Client: What surface of the target does the antibody cover?

Consultant: The target is a YdeI/OmpD-associated family protein from Pseudomonadota. The antibody Fv covers its N-terminal stretch, a nearby loop and parts of adjoining strands and helices. Structures and binding changes here are all computed, never measured.

Client: Here is the target: IIAFASAADWEAWLGAQPRTSSGVWLKFAKKSSGIASVSQPEAVEGALCHGWIDGQSNPVDKDFWLIRFTPRKARSRWS

And the starting design, numbered sequentially along each chain: VH: QVQLLQSGAELVRPGSSVKISCKASGYTFTNYGIHWVKQRPGQGLEWIGQINPKKGTAHYNGNFRDKATLTADKSSSTAYMHLSSLTSEDSAVYFCARSLYILFVLGYWGQGTLVTVSA VL: DIQMTQSPASLSVSVGETVTITCRASENILNLLIWYQQKQGKSPQLLVYAADKLADGVPSRFSGSGSGTQYSLKINSLQSEDFGSYYCQHSFTLPLTFGAGTKLEIK

The predicted pose of the binder on its target:
């Protein structure tokens, strides 16, 4: 579980990850908390730019959520 | 080269107030919260609160809700802490701090501001 | 609020010895534990975050470990520059809370 302090920090971390990564649970502050942190829209956008996708979300408490991010698998069709 | 430069030491009387500044440089001020930490002489560290400079929202340790007020000025990249109704218990070094790339991991610290409350 | 119980309160050891400082959280903090070093008259400095990750520039003789509610900071082959105070902190939620500290004195 990692909580990034800004969108730039999240994107830098993504760029350093191997494509074989098993993924990460991202902890981020809810908009209503007023805590300065990477936002959910920023996290999803950064993930897309690096070939990652969001998945399951789970609550933590009144201020925080978890969202699973994983590298996108190559879409296989009959080649 | 993230830097947090705090205002100078204060010698004040009981019952008065003081305002401490923390000027930030080397990063986008509005992207990170500023935390404040108290340390009494020979004592440990106590978290006072944090301010979100973009929204102006502050969060406080319950022990400081009636003591400290946190603000930020985006135009000067400066966070402030106002301490009211000072007593000898408020004599301490006060630090400002910012998170590293991971939230709430305080990787950047100001030099500290000594506040001495003396009759 | 999450309480952080740190031990020992003080320790007197010789250069070259190995030191372990412990920190217990009142609830599971999911490895979101930090260690700071503070020299007298200076600001705290980050040593370890996420329980076991060394901050940049921190010597490899420092190591963090633990999970759940129990965490440790270990200093192998203590050097004279390692004396000072050490504090744990959780980064799980607000309010942030610190352990009471460990004063490390060189014999």

What do heavy L100P and Y101F do?

Consultant: Predicted affinity falls sharply. In CDR-H3, Leu100 only grazes the target, while Tyr101 lies against target Phe4 and Asp9 and shares a backbone hydrogen bond with Ala5. The variant has no reliable pose, so explanations are inferences: proline might distort the neighbouring backbone.

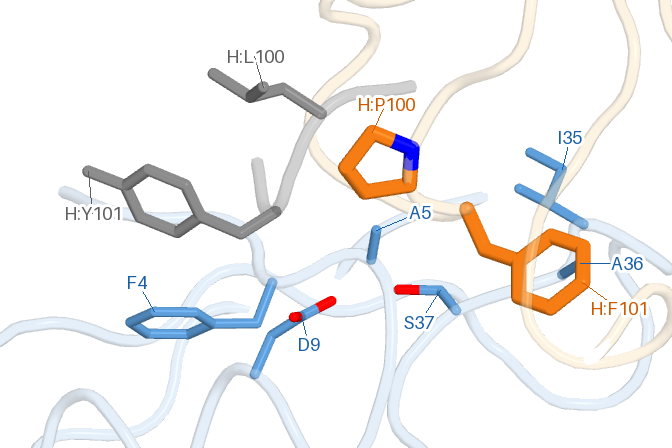
Heavy L100P and Y101F overlaid on the baseline pose near target Phe4, Ala5 and Asp9, with old side chains gray, new ones orange and target residues blue. In every panel, a dashed line is a polar contact in that particular model; a bond that most other predictions lack is treated as absent in the text.

Client: What about heavy Y101D with L103F?

Consultant: They are expected to hurt badly, and the pose is uncertain. Aspartate would put negative charge beside target Asp9. Leu103, which bonds to target Ala3 through its backbone, nestles among Ala5, Ile35, Ser37 and Phe64, where a ring may not fit.

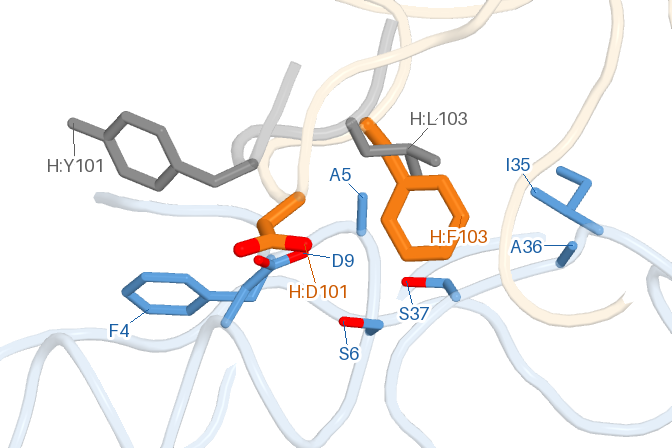
Heavy Y101D and L103F overlaid on the baseline pose near target Phe4, Asp9 and Ile35.

Client: And heavy N52Y with light L30V?

Consultant: That variant is far inferior by the score. Heavy Asn52 hydrogen-bonds to the backbone of target Gly34 and touches Ala36; light Leu30 meets Ile1. Tyrosine might crowd the loop or valine fall short, but no dependable pose shows which.

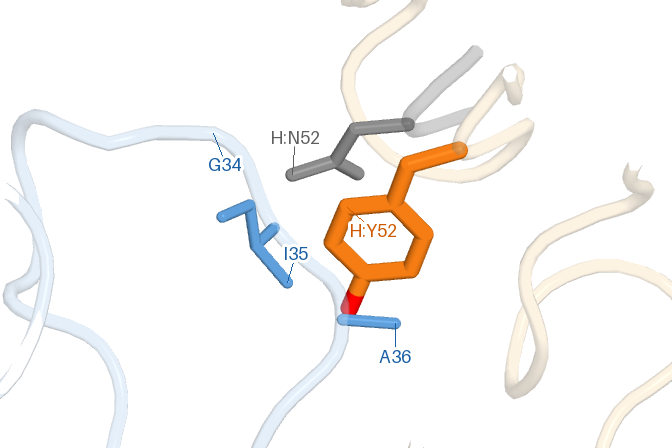
Heavy N52Y beside target Gly34, Ile35 and Ala36.

Client: Suppose the edits are heavy N52K and F104K?

Consultant: Predicted affinity is much lower, with placement unresolved. Besides replacing Asn52, this puts a charge where Phe104 covers target Ile35 and Phe64, probably a poor match for those hydrophobic side chains.

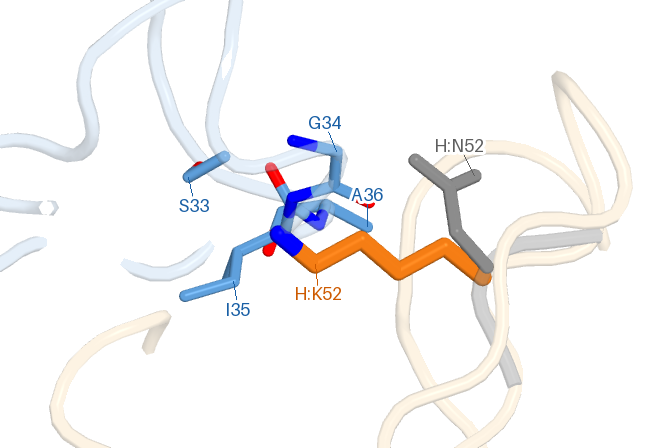
Heavy N52K overlaid on the baseline pose near target Gly34 and Ala36.

Client: How do heavy N31V and Y32S fare?

Consultant: Predicted affinity falls steeply, leaving no trustworthy pose. In CDR-H1, Asn31 is peripheral, but Tyr32 rests on target Ala5 and Ser6 and hydrogen-bonds to Ser6 and Asp9. Serine keeps a hydroxyl, though probably without the reach.

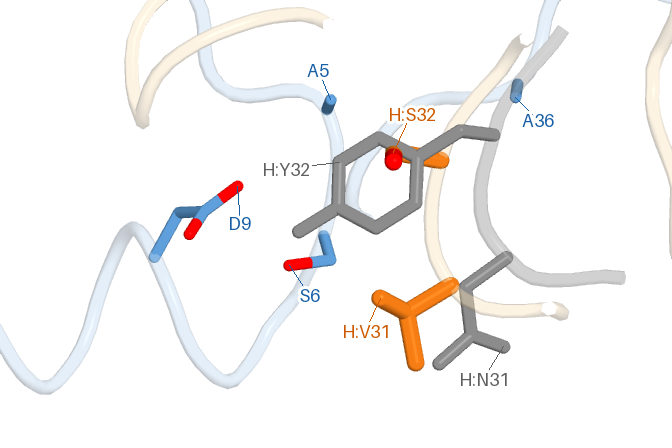
Heavy N31V and Y32S near target Ala5, Ser6 and Asp9.

Client: What happens with heavy L100F and light F92L?

Consultant: Predicted affinity is about unchanged, and the baseline stays. Heavy Phe100 skims target Ala5 and Asp9 as leucine does. Light Leu92 keeps the backbone bond to target Lys27 but loses Val60, and light Thr93 loses its bond to Asp61. Those lost contacts may be dispensable.

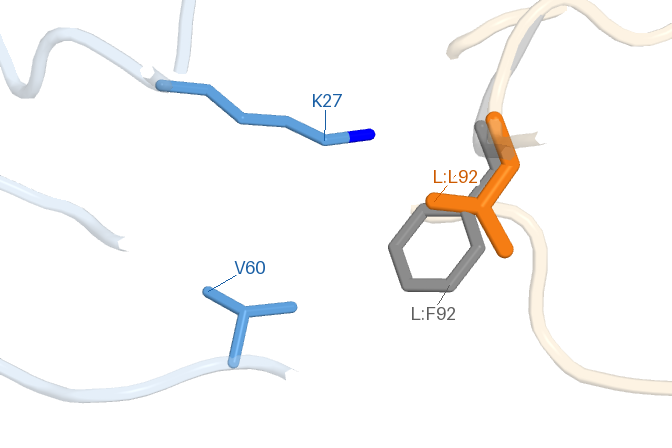
Light F92L beside target Lys27 and Val60.

Client: And heavy Y101F together with F104Y?

Consultant: The pair is expected to hurt greatly. One ring loses a hydroxyl near target Phe4 and Asp9; the other gains one against Ile35 and Phe64. Burying a polar group could be costly, but the pose is too uncertain to tell.

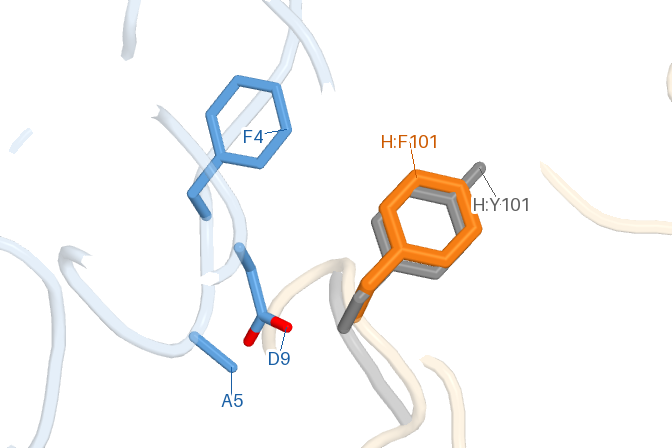
Heavy Y101F near target Phe4, Ala5 and Asp9.

Client: What about heavy N52G with L100F?

Consultant: It is plainly inferior by the score, without a firm pose. Glycine removes the side chain that meets target Gly34 and Ala36. Since L100F also appears in a neutral variant, N52G is the likelier cause.

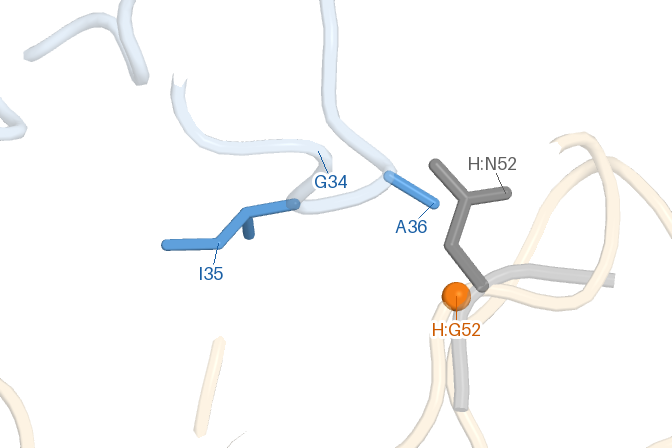
Heavy N52G beside target Gly34 and Ala36.

Client: How about heavy G33N and light L94H?

Consultant: Predicted affinity is far lower, and the placement is doubtful. Asparagine adds bulk where heavy Gly33 brushes target Ala36, while histidine adds polarity where light Leu94 meets Ile35. Either could be responsible.

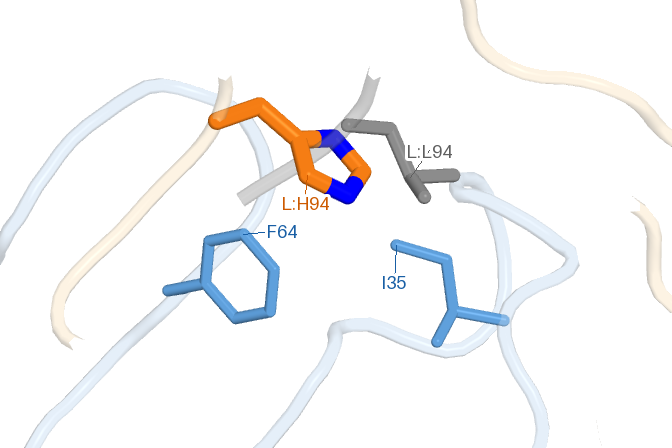
Light L94H near target Ile35 and Phe64.

Client: And heavy Y101P with light F92I?

Consultant: These are expected to hurt severely, with no settled pose. Proline lacks both the aromatic ring and the backbone NH, which could disrupt pairing around target Ala5. Isoleucine also replaces the ring against Val60.

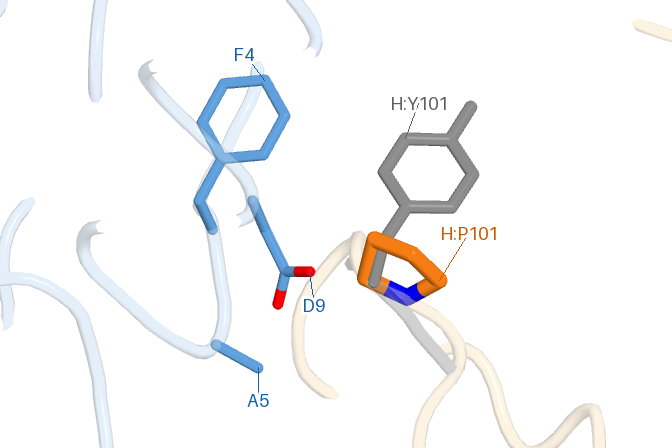
Heavy Y101P near target Phe4, Ala5 and Asp9.

Client: What do heavy A58V and H59A do?

Consultant: Predicted affinity rises, and this variant becomes the baseline. In CDR-H2, Val58 now brushes target Ser33 and Gly34. Ala59 keeps histidine's contact with Ile35 but gives up Gly34 and the bond to Ser33's backbone. Heavy Asn52 and Lys55 lose their bonds to the target backbone too. In exchange, heavy Gln50 meets Ile35 and bonds to Ala36's backbone, and light Leu94 reaches Asp63. A smaller residue 59 may let the loop settle differently, though neither edit is isolated.

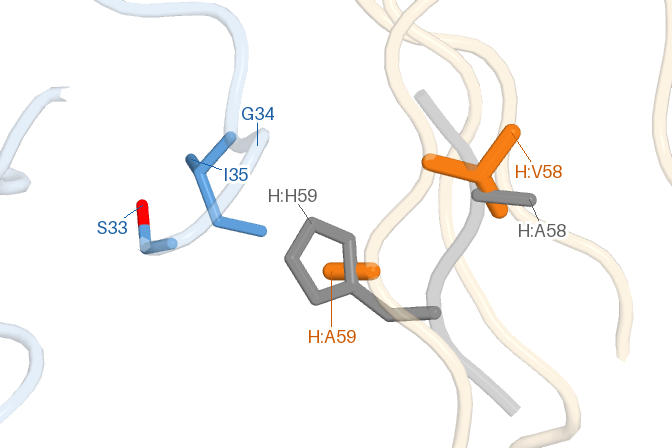
Heavy A58V and H59A beside target Ser33, Gly34 and Ile35.

Client: From there, what about heavy Y32F and light T93N?

Consultant: Predicted affinity falls a long way, and the pose becomes unreliable. Light Thr93 now has only glancing contacts, whereas phenylalanine cannot make heavy Tyr32's bonds to target Ser6 and Asp9. As with serine, a missing or misplaced hydroxyl is a plausible cause.

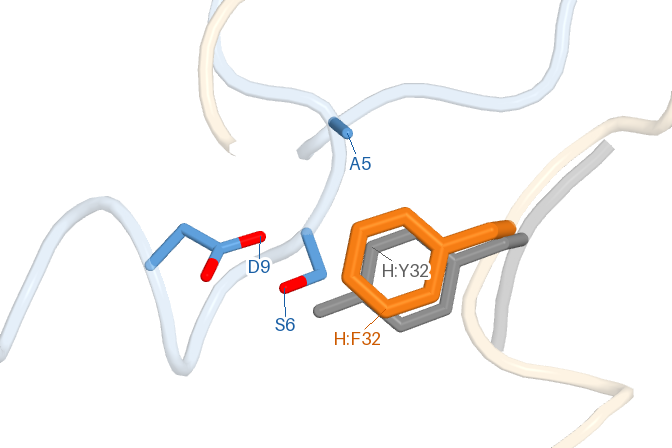
Heavy Y32F beside target Ala5, Ser6 and Asp9.

Client: And heavy L103H with light S91E?

Consultant: By the score it is greatly inferior, with no clear placement. Histidine brings a polar ring to heavy Leu103's site by target Ala3 and Ile35. Glutamate might seem suited to target Lys27, but light Ser91 bonds to it through the backbone, and a longer side chain may lack room.

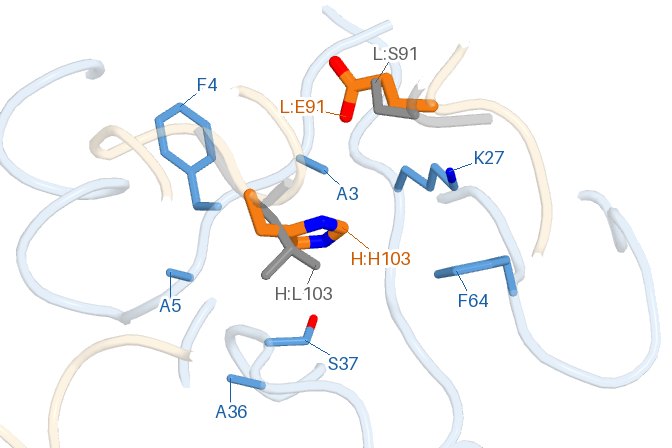
Heavy L103H and light S91E near target Ala3, Ala5, Lys27 and Ser37.

Client: What about heavy Y101F with light F92W?

Consultant: They are expected to help, and both join the baseline. Heavy Phe101 preserves tyrosine's contacts with target Phe4, Ala5 and Asp9. Light Trp92 keeps Val60 and the Lys27 bond, and its broader ring adds packing on Ile1 and Lys27, although heavy Leu103 loses Ala5. That extra coverage may explain the gain. Y101F is tolerated here, suggesting that its earlier partners, L100P and F104Y, were the trouble.

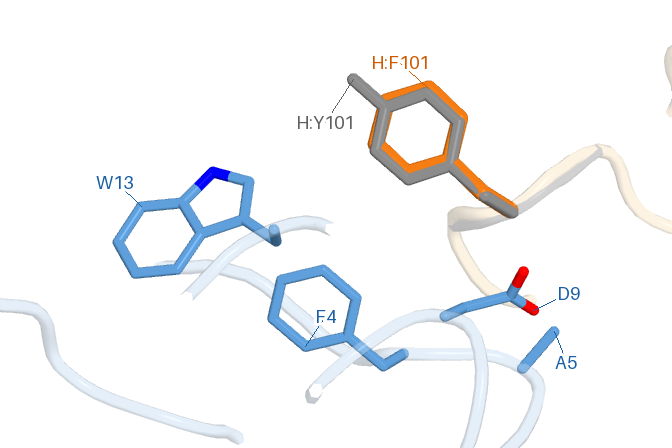
Heavy Y101F near target Phe4, Ala5, Asp9 and Trp13.

Client: And heavy A59V with F104Y?

Consultant: Predicted affinity is markedly lower, so the baseline stands. Val59 still touches target Ile35, but Tyr104 keeps only Phe64. Light Leu94 also loses Ile35, heavy Leu103 loses Ser37, and heavy Gln50 loses its Ala36 bond, while heavy Asn52 regains its Gly34 bond. Added bulk seems to loosen the fit around Ile35, and both variants containing F104Y fare poorly.

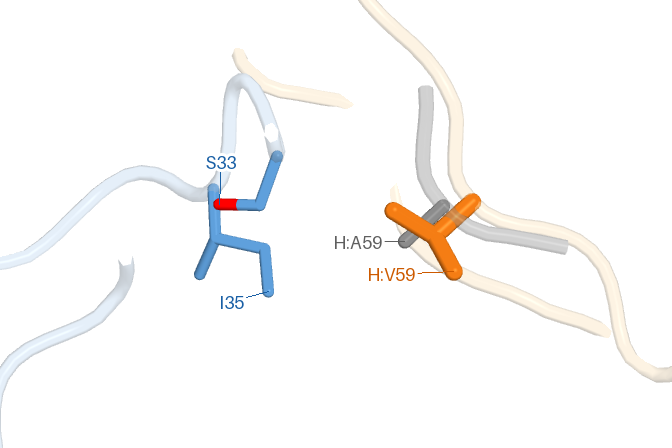
Heavy A59V beside target Ser33 and Ile35.

Client: Which design comes out best overall?

Consultant: The one carrying heavy A58V, H59A and Y101F with light F92W. Its predicted affinity is far higher than the start's, and its modelled interface is moderately confident.

Its sequence is: VH: QVQLLQSGAELVRPGSSVKISCKASGYTFTNYGIHWVKQRPGQGLEWIGQINPKKGTVAYNGNFRDKATLTADKSSSTAYMHLSSLTSEDSAVYFCARSLFILFVLGYWGQGTLVTVSA VL: DIQMTQSPASLSVSVGETVTITCRASENILNLLIWYQQKQGKSPQLLVYAADKLADGVPSRFSGSGSGTQYSLKINSLQSEDFGSYYCQHSWTLPLTFGAGTKLEIK

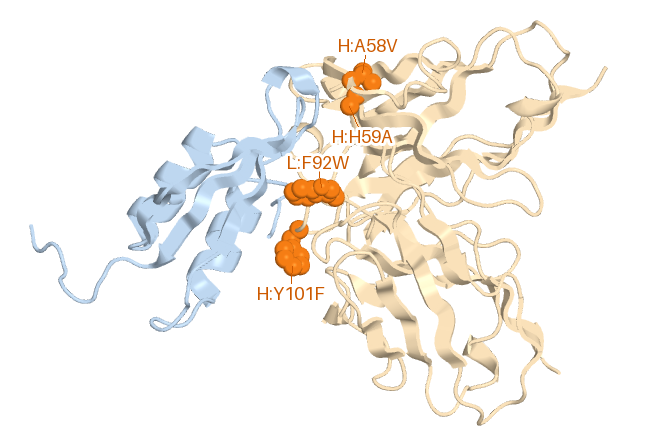
The final complex, target pale blue and binder pale orange, with side chains that differ from the start as orange spheres.

Client: So what does this target want from a binder?

Consultant: The predictions favor a close, largely hydrophobic fit around target Ile35 and Phe64, from heavy Leu103 and Phe104 and light Leu94, with a small residue at heavy 59. Heavy Gln50 and Thr57 bond to the target loop's backbone, and heavy Asn52 rests on Ala36.

Along the target's N-terminal stretch, they favor an aromatic ring at heavy 101, backbone pairing from heavy 101 and 103 to Ala5 and Ala3, and heavy Tyr32's hydroxyl reaching Ser6 and Asp9. Tryptophan at light 92 spans target Ile1, Lys27 and Val60.

They argue against proline at heavy 100 or 101, negative charge beside target Asp9, replacing heavy Asn52, and polar groups or extra bulk around target Ile35. Because every edit comes paired, these single-position preferences remain inferences.